Interviewer: The target is an antibiotic biosynthesis monooxygenase from Gammaproteobacteria: MIVIIATMKVKEGSGPEFESVMSELADAVRKDEPGNIQYTINLTSDGDYVILEKYKDQAAVQAHQKATHFKTSFPKLSQHLDGPPKIQFLKEVY

The starting antibody Fv, numbered sequentially along each chain, is: VH: QVQLQESGPGLVAPSQSLSITCTVSGFSLDLKPINWVRQPPGKGLEWLGMILDDGTKSYNSALKSRLSISKDNSKSQVFLKMNSLHTDDTARYYCARSEDLLMLYWGQGTTLTVSS VL: DIVLTQSPASLSASVGETVTITCRASGNIGLSLAWYQQKQGKSPQLLVYYASRLMDGVPSRFSGSGSGTQYSLKINSLQPEDFGSYYCQHGEIFSATFGGGTKLEIK

This is the structural model for those sequences.
Amino acid sequence: MIVIIATMKVKEGSGPEFESVMSELADAVRKDEPGNIQYTINLTSDGDYVILEKYKDQAAVQAHQKATHFKTSFPKLSQHLDGPPKIQFLKEVY
Amino acid sequence: QVQLQESGPGLVAPSQSLSITCTVSGFSLDLKPINWVRQPPGKGLEWLGMILDDGTKSYNSALKSRLSISKDNSKSQVFLKMNSLHTDDTARYYCARSEDLLMLYWGQGTTLTVSS
Amino acid sequence: DIVLTQSPASLSASVGETVTITCRASGNIGLSLAWYQQKQGKSPQLLVYYASRLMDGVPSRFSGSGSGTQYSLKINSLQPEDFGSYYCQHGEIFSATFGGGTKLEIK
Repeated sequence: MIVIIATMKVKEGSGPEFESVMSELADAVRKDEPGNIQYTINLTSDGDYVILEKYKDQAAVQAHQKATHFKTSFPKLSQHLDGPPKIQFLKEVY
Repeated sequence: QVQLQESGPGLVAPSQSLSITCTVSGFSLDLKPINWVRQPPGKGLEWLGMILDDGTKSYNSALKSRLSISKDNSKSQVFLKMNSLHTDDTARYYCARSEDLLMLYWGQGTTLTVSS
Repeated sequence: DIVLTQSPASLSASVGETVTITCRASGNIGLSLAWYQQKQGKSPQLLVYYASRLMDGVPSRFSGSGSGTQYSLKINSLQPEDFGSYYCQHGEIFSATFGGGTKLEIK
């Protein structure tokens, strides 16, 4: 199991549009990526978005990055970002 | 303040092995991936491999049989080992910290010369 | 694996000129393309991410563009500090690849 935490700062005022595009992406991930276990969109009290991702293995993570729905959604998402996302990789212990 | 510093043997004979150390400060290795990149004299950058924050390793497929990356989180050190050296392995070797697949922080690099 | 082909390999230009460097990917990489600057004797520095987003502190005379398989870095009104080498880079979760580089020299 591979766990990914992606923290994203979003430009002021872009929250609703970011959430709309991210929700469509999350739906596609859940539907079309059999190796994905979790793909949830979360908001911190500071207004940052945190995407919690879980995949069966390395091949599932690669499939996510190569997926047409990811490549289609990312240009729409990236315009709302205020800098590069912070990405953490975790090993599931229990 | 994030810093990375490479150290290595400088000069090694062909067919021998290389070991280069990347010492980091200002962050924890169990939170950030580290890449190894080399640059032969007068040539471009070549990605060698990486170690993820969870310890997962990945290598350049052309060099995979000769490479080994490991780390010691308690010493804040990442290690690059390369076997069966030949003169084409002469290069400056860098370690770099990734953020979202982007190499934001680089060490100064250390030069390896492979010569008889 | 993705291969990045940069052109030109070298380029001579004068201060004040506008130059364009190109990077072609062997497959669709969307916006997953970054540009690095390396001045002689120094480590590379990230300039552009997501094909077109400038890092903080990068002058607005730099601009990145492209998507899919074709990418460009444009430098308007070259300054003395802009001379050096430029690399495109594509990253995946478990791999990275660099273009062959473009050396930008003062004419």

Designer: Every structure and effect here is predicted by computation, and none is measured.

Interviewer: What happens with light Gly91 to Gln, in CDR-L3?

Designer: It is expected to hurt. The glycine's backbone hydrogen-bonds to target Gln65, and the mutant has no reliable pose. There may be little room for a side chain here.

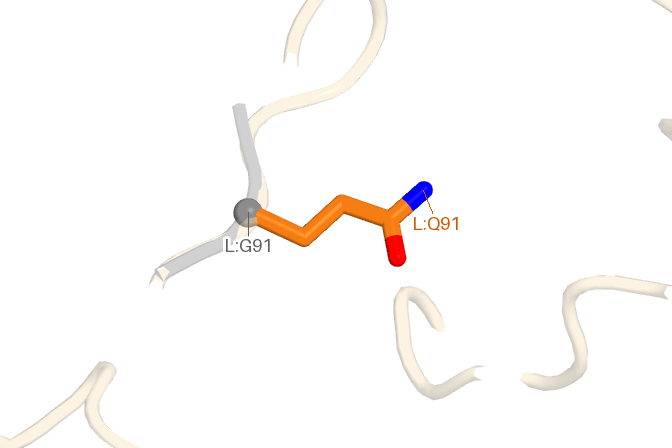
Light Gly91 to Gln, old side chain gray and new orange, with no target residues (blue in close-ups) near enough to draw. In every panel, a dashed line is a polar contact in that particular model; the text counts only contacts that most of the models share.

Interviewer: And heavy Pro33 to Glu, heavy Leu52 to Pro and light Phe94 to Ser?

Designer: That mutant comes out behind in the prediction. Heavy Pro33 in CDR-H1 and Leu52 in CDR-H2 rest against target Phe89, while light Phe94 in CDR-L3 covers target Gln58, Val61 and Gln62. Altering all that nonpolar surface leaves the placement uncertain, with no single change to blame.

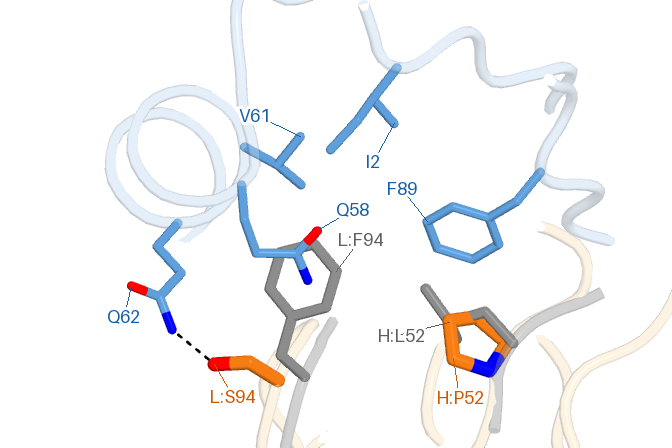
Light Phe94 to Ser and heavy Leu52 to Pro, near target Gln58, Val61, Gln62 and Phe89.

Interviewer: What about heavy Leu101 to Tyr with light Ile93 to Tyr?

Designer: They are expected to help greatly, and this mutant becomes the reference. Light Tyr93 in CDR-L3 keeps isoleucine's contacts with target Val61 and Phe89 and its backbone hydrogen bond to Gln65, while also reaching Ile4 and Ile87. The ring plausibly fills a hydrophobic patch between helix and strands. Heavy position 101 in CDR-H3 goes from grazing target Gln65 to no lasting contact, and light Glu92 gains a salt bridge to target Lys66. The credit belongs to the pair.

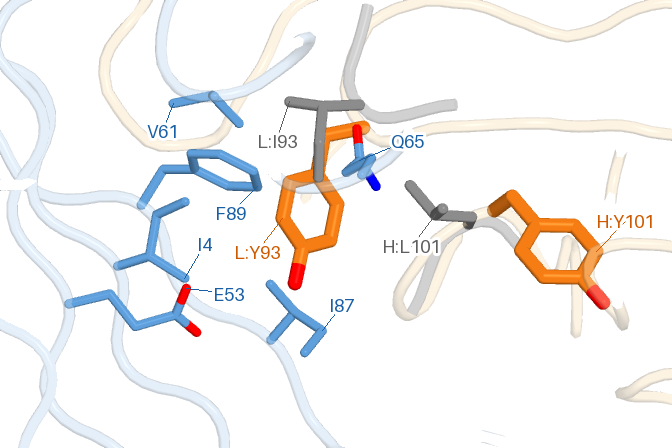
Light Ile93 to Tyr and heavy Leu101 to Tyr, with target Ile4, Val61, Gln65, Ile87 and Phe89.

Interviewer: How does heavy Asp100 to Leu fare?

Designer: It falls far behind in the prediction. Either residue only brushes target Gln65 and Ile87, so the contacts don't explain it. The aspartate might support CDR-H3's shape.

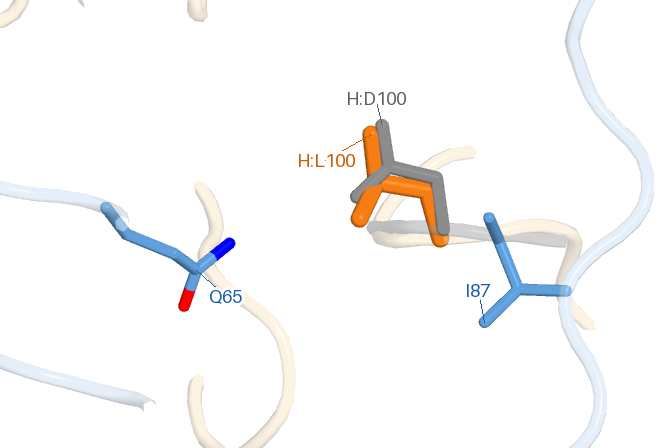
Heavy Asp100 to Leu beside target Gln65 and Ile87.

Interviewer: Heavy Asp53 to Ile with light Phe94 to Gln?

Designer: Expect those to hurt badly. In CDR-H2, isoleucine touches target Phe89 and Leu90 but loses aspartate's hydrogen bond to the Phe89 backbone. Light Gln94 hydrogen-bonds to target Gln58, yet gives up the ring's contacts with Val61, Gln62 and Phe89. Either loss could matter.

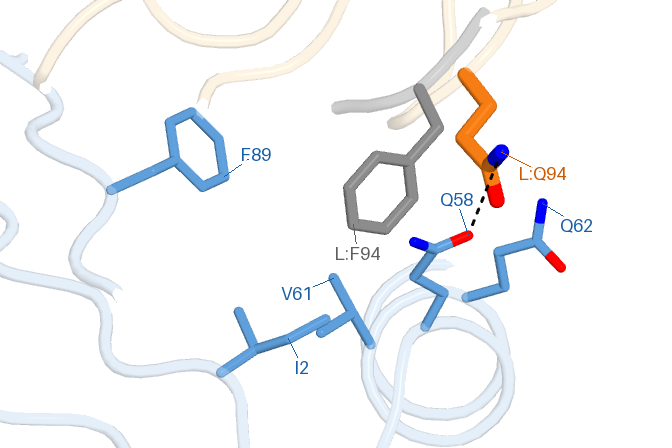
Light Phe94 to Gln, with target Gln58, Val61, Gln62 and Phe89.

Interviewer: Suppose we combine light Tyr49 to Ser, Tyr93 to Ile and Phe94 to Tyr.

Designer: The prediction puts that far behind. Light Tyr49, a framework residue, lies against the target's Gly83 and Pro84 loop, and light positions 93 and 94 cover the hydrophobic patch. Disturbing both areas may be why no convincing pose emerges.

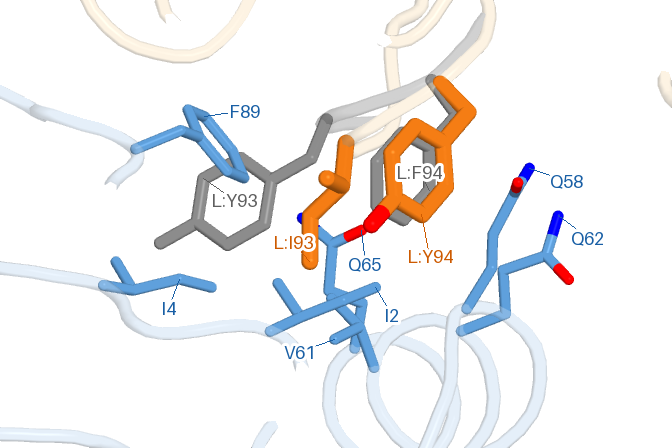
Light Tyr93 to Ile and Phe94 to Tyr, overlaid on the earlier pose near target Ile4, Val61 and Phe89.

Interviewer: What of heavy Thr56 to Ile, heavy Glu99 to Leu and light Ser32 to Leu?

Designer: Together they are expected to help, giving a new reference. Heavy Thr56 in CDR-H2 skims target Gln58, whereas isoleucine meets Ile2. Heavy Leu99 in CDR-H3 trades a hydrogen bond to the target's Ile87 backbone for packing on Pro84 and Pro85, still touching Lys86. Light position 32 in CDR-L1, previously without stable contact, reaches target Phe74. Each puts a hydrophobic side chain against nonpolar surface, a plausible shared explanation.

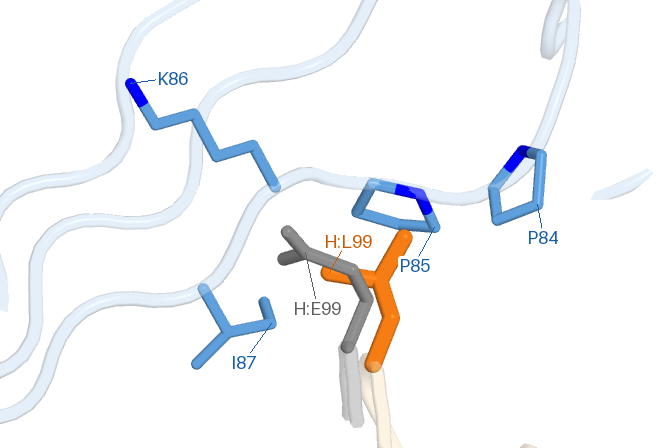
Heavy Glu99 to Leu, with target Pro84, Pro85, Lys86 and Ile87.

Interviewer: And heavy Lys57 to Thr, heavy Leu99 to Glu and light Leu32 to Phe?

Designer: This one comes out behind in the prediction. Heavy Thr57 in CDR-H2 forms a backbone hydrogen bond to target Gln58, which lysine hardly touches, and light Phe32 spreads from target Phe74 to Ser78 and Pro85. But heavy Glu99 loses leucine's packing, the pose moves, and hydrogen bonds to target Phe89 and Lys71 disappear. Local gains can accompany losses elsewhere.

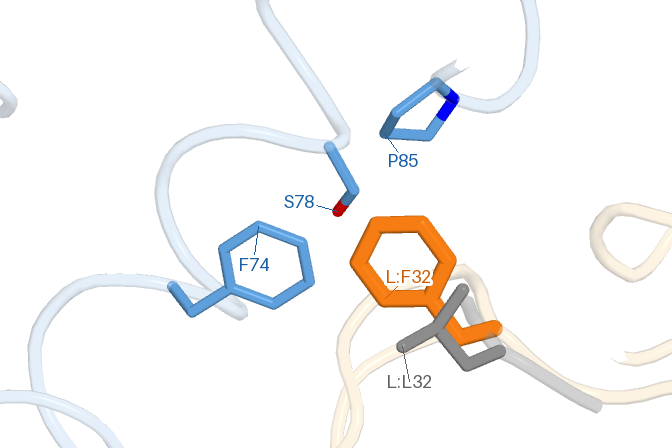
Light Leu32 to Phe near target Phe74, Ser78 and Pro85, with the old binder overlaid on the new pose.

Interviewer: Light Gly30 to Leu with light Leu31 to Phe?

Designer: They are expected to hurt severely. In CDR-L1, Gly30 grazes the target helix at Lys71, Phe74 and Pro75, and Leu31 leans on Pro75. The mutant has no dependable pose, perhaps because this much bulk crowds the helix.

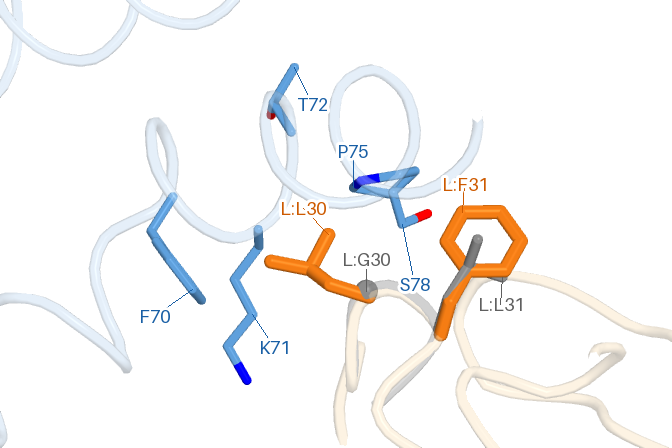
Light Gly30 to Leu and Leu31 to Phe, overlaid on the earlier pose near target Lys71 and Pro75.

Interviewer: How about heavy Lys57 to Leu with light Phe94 to Ser?

Designer: That lands far behind in the prediction. Heavy Leu57 loses lysine's faint touch on target Gln58. Light Ser94 hydrogen-bonds to target Gln58 and Gln62 but leaves Val61 and Phe89. Polar bonds may be poor substitutes for the ring's packing, though the changes aren't separated.

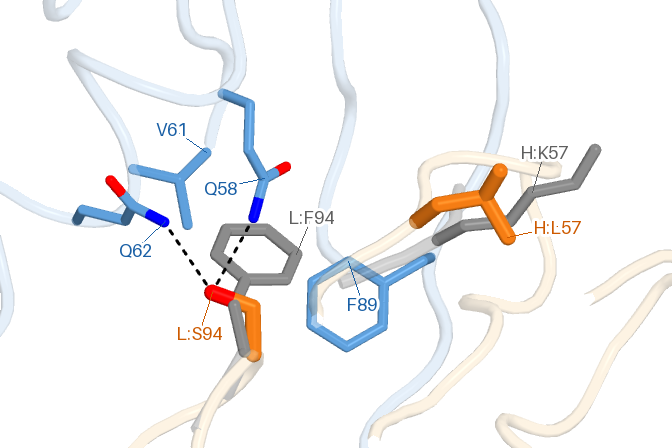
Light Phe94 to Ser and heavy Lys57 to Leu, with target Gln58, Val61, Gln62 and Phe89.

Interviewer: What does heavy Asp54 to Gly do?

Designer: It is expected to help, and the reference now carries it. The aspartate in CDR-H2 touches target Phe89 and Leu90; glycine makes no persistent contact. Instead, heavy Leu31 settles on both and heavy Pro33 regains Phe89, although heavy Asp53 loses its hydrogen bond there. Removing a charge from this greasy strand may let better-suited neighbours approach.

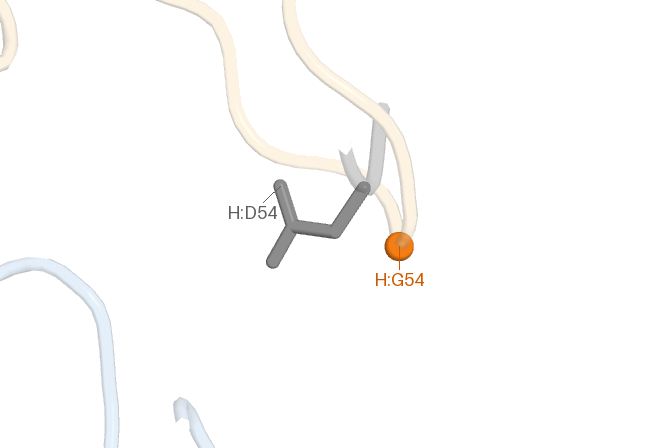
Heavy Asp54 to Gly, with the old binder overlaid on the new pose and no target residue near enough to draw.

Interviewer: Heavy Pro33 to Leu, heavy Leu52 to Val and light Tyr49 to His?

Designer: The prediction places them behind. Both heavy positions still touch target Phe89, but heavy Leu31 loses it. Light His49 keeps target Pro84 and drops Gly83. Shape seems to matter even among similar side chains.

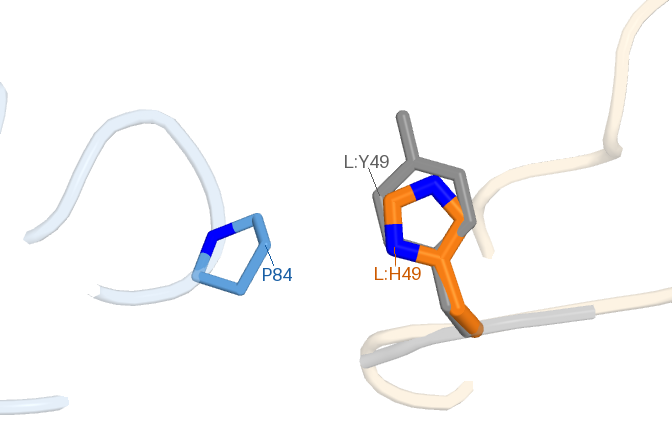
Light Tyr49 to His beside target Pro84, with the old binder overlaid on the new pose.

Interviewer: And heavy Leu31 to Lys, heavy Leu52 to Lys and light Gly30 to Pro?

Designer: The combination is expected to hurt. Light Pro30 sits more closely on target Lys71 and Pro75, but heavy Lys31 abandons target Phe89 and Leu90. Heavy Lys52 still touches Phe89, bringing a charge near a surface that probably prefers leucine.

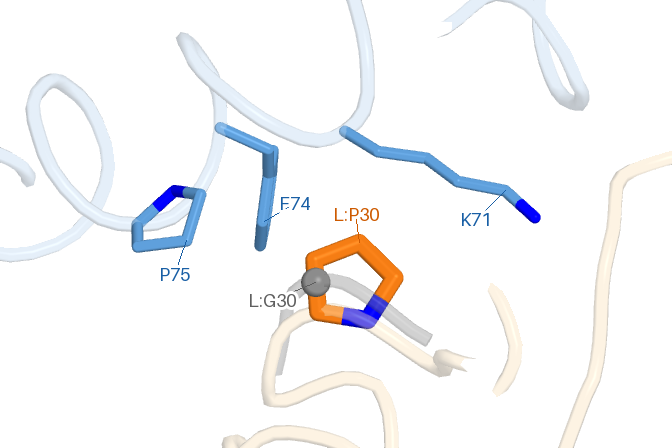
Light Gly30 to Pro, with target Lys71, Phe74 and Pro75.

Interviewer: What about light Tyr93 to Phe?

Designer: It comes out level in the prediction, so tyrosine stays. Phenylalanine keeps the same packing and the backbone hydrogen bond to target Gln65, suggesting the hydroxyl is dispensable.

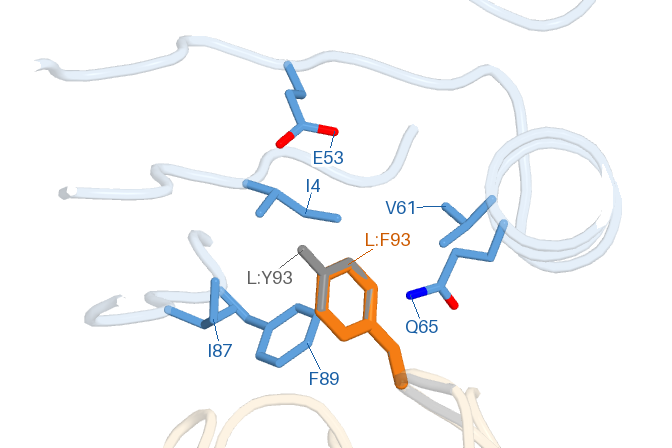
Light Tyr93 to Phe among target Ile4, Val61, Gln65, Ile87 and Phe89.

Interviewer: Heavy Ser58 to Asp?

Designer: Little difference is expected, and serine stays. This CDR-H2 position switches its hydrogen bond from target Gln58 to Gln62, apparently an even trade.

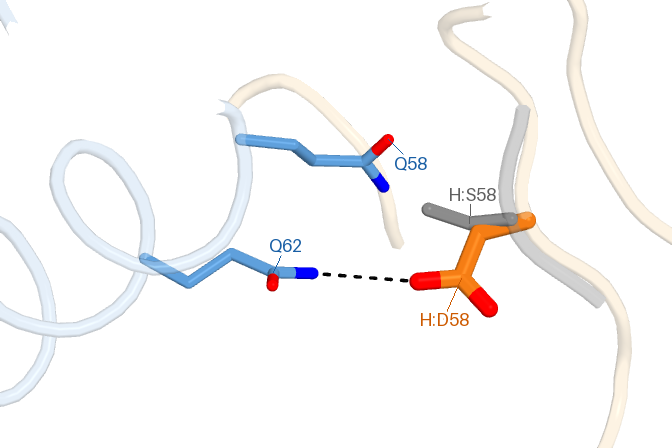
Heavy Ser58 to Asp, with target Gln58 and Gln62.

Interviewer: And light Gly30 to Ala with light Tyr93 to Ile?

Designer: They roughly tie with the reference in the prediction and aren't kept. Light Ala30 nestles against target Lys71 and Pro75. Light Ile93 retains target Gln65 and Phe89 but loses Ile4, Val61 and Ile87, while heavy Leu99 picks up Ile87. Gains may offset losses, so the ring isn't indispensable here.

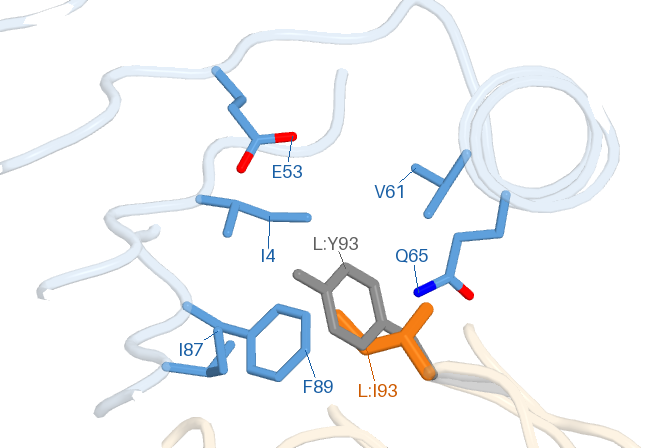
Light Tyr93 to Ile, with target Ile4, Val61, Gln65, Ile87 and Phe89.

Interviewer: Which design is best overall?

Designer: The reference with heavy Gly54, Ile56, Leu99 and Tyr101, and light Leu32 and Tyr93. It comes out far ahead of the start in the prediction, with a confidently modelled interface: VH: QVQLQESGPGLVAPSQSLSITCTVSGFSLDLKPINWVRQPPGKGLEWLGMILDGGIKSYNSALKSRLSISKDNSKSQVFLKMNSLHTDDTARYYCARSLDYLMLYWGQGTTLTVSS VL: DIVLTQSPASLSASVGETVTITCRASGNIGLLLAWYQQKQGKSPQLLVYYASRLMDGVPSRFSGSGSGTQYSLKINSLQPEDFGSYYCQHGEYFSATFGGGTKLEIK

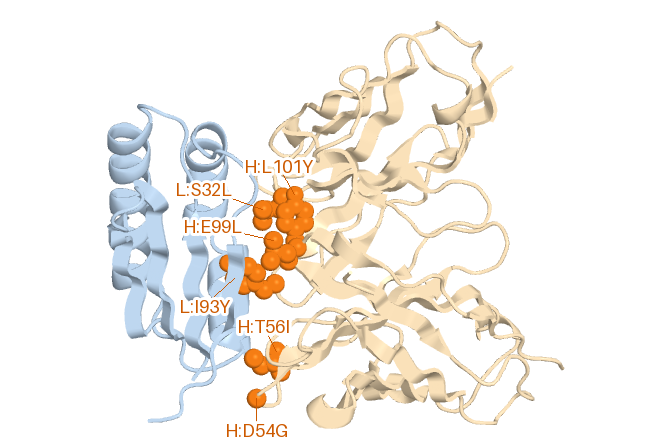
The final complex, target pale blue and binder pale orange, with changed side chains as orange spheres.

Interviewer: What does this target want from a binder?

Designer: The predictions favor hydrophobic cover for target Phe89 and its neighbours, from heavy Leu31, Pro33, Leu52 and Ile56, light Phe94, and Tyr or Phe at light 93. Across the site, they favor light Leu31, Leu32, Tyr49 and Tyr50 against the target's Phe74 and Pro75 helix and Gly83 to Pro85 loop. Polar anchors include light Glu92 with target Lys66, light Arg53 with the backbone of target Ser78 and Leu81, and a hydrogen-bonding side chain at heavy 58.

They also favor glycine at heavy 54 and light 91, and aspartate at heavy 100. With less certainty, since the changes come in groups, they argue against polar replacements for light Phe94, added charges beside target Phe89, and extra bulk at both light 30 and 31.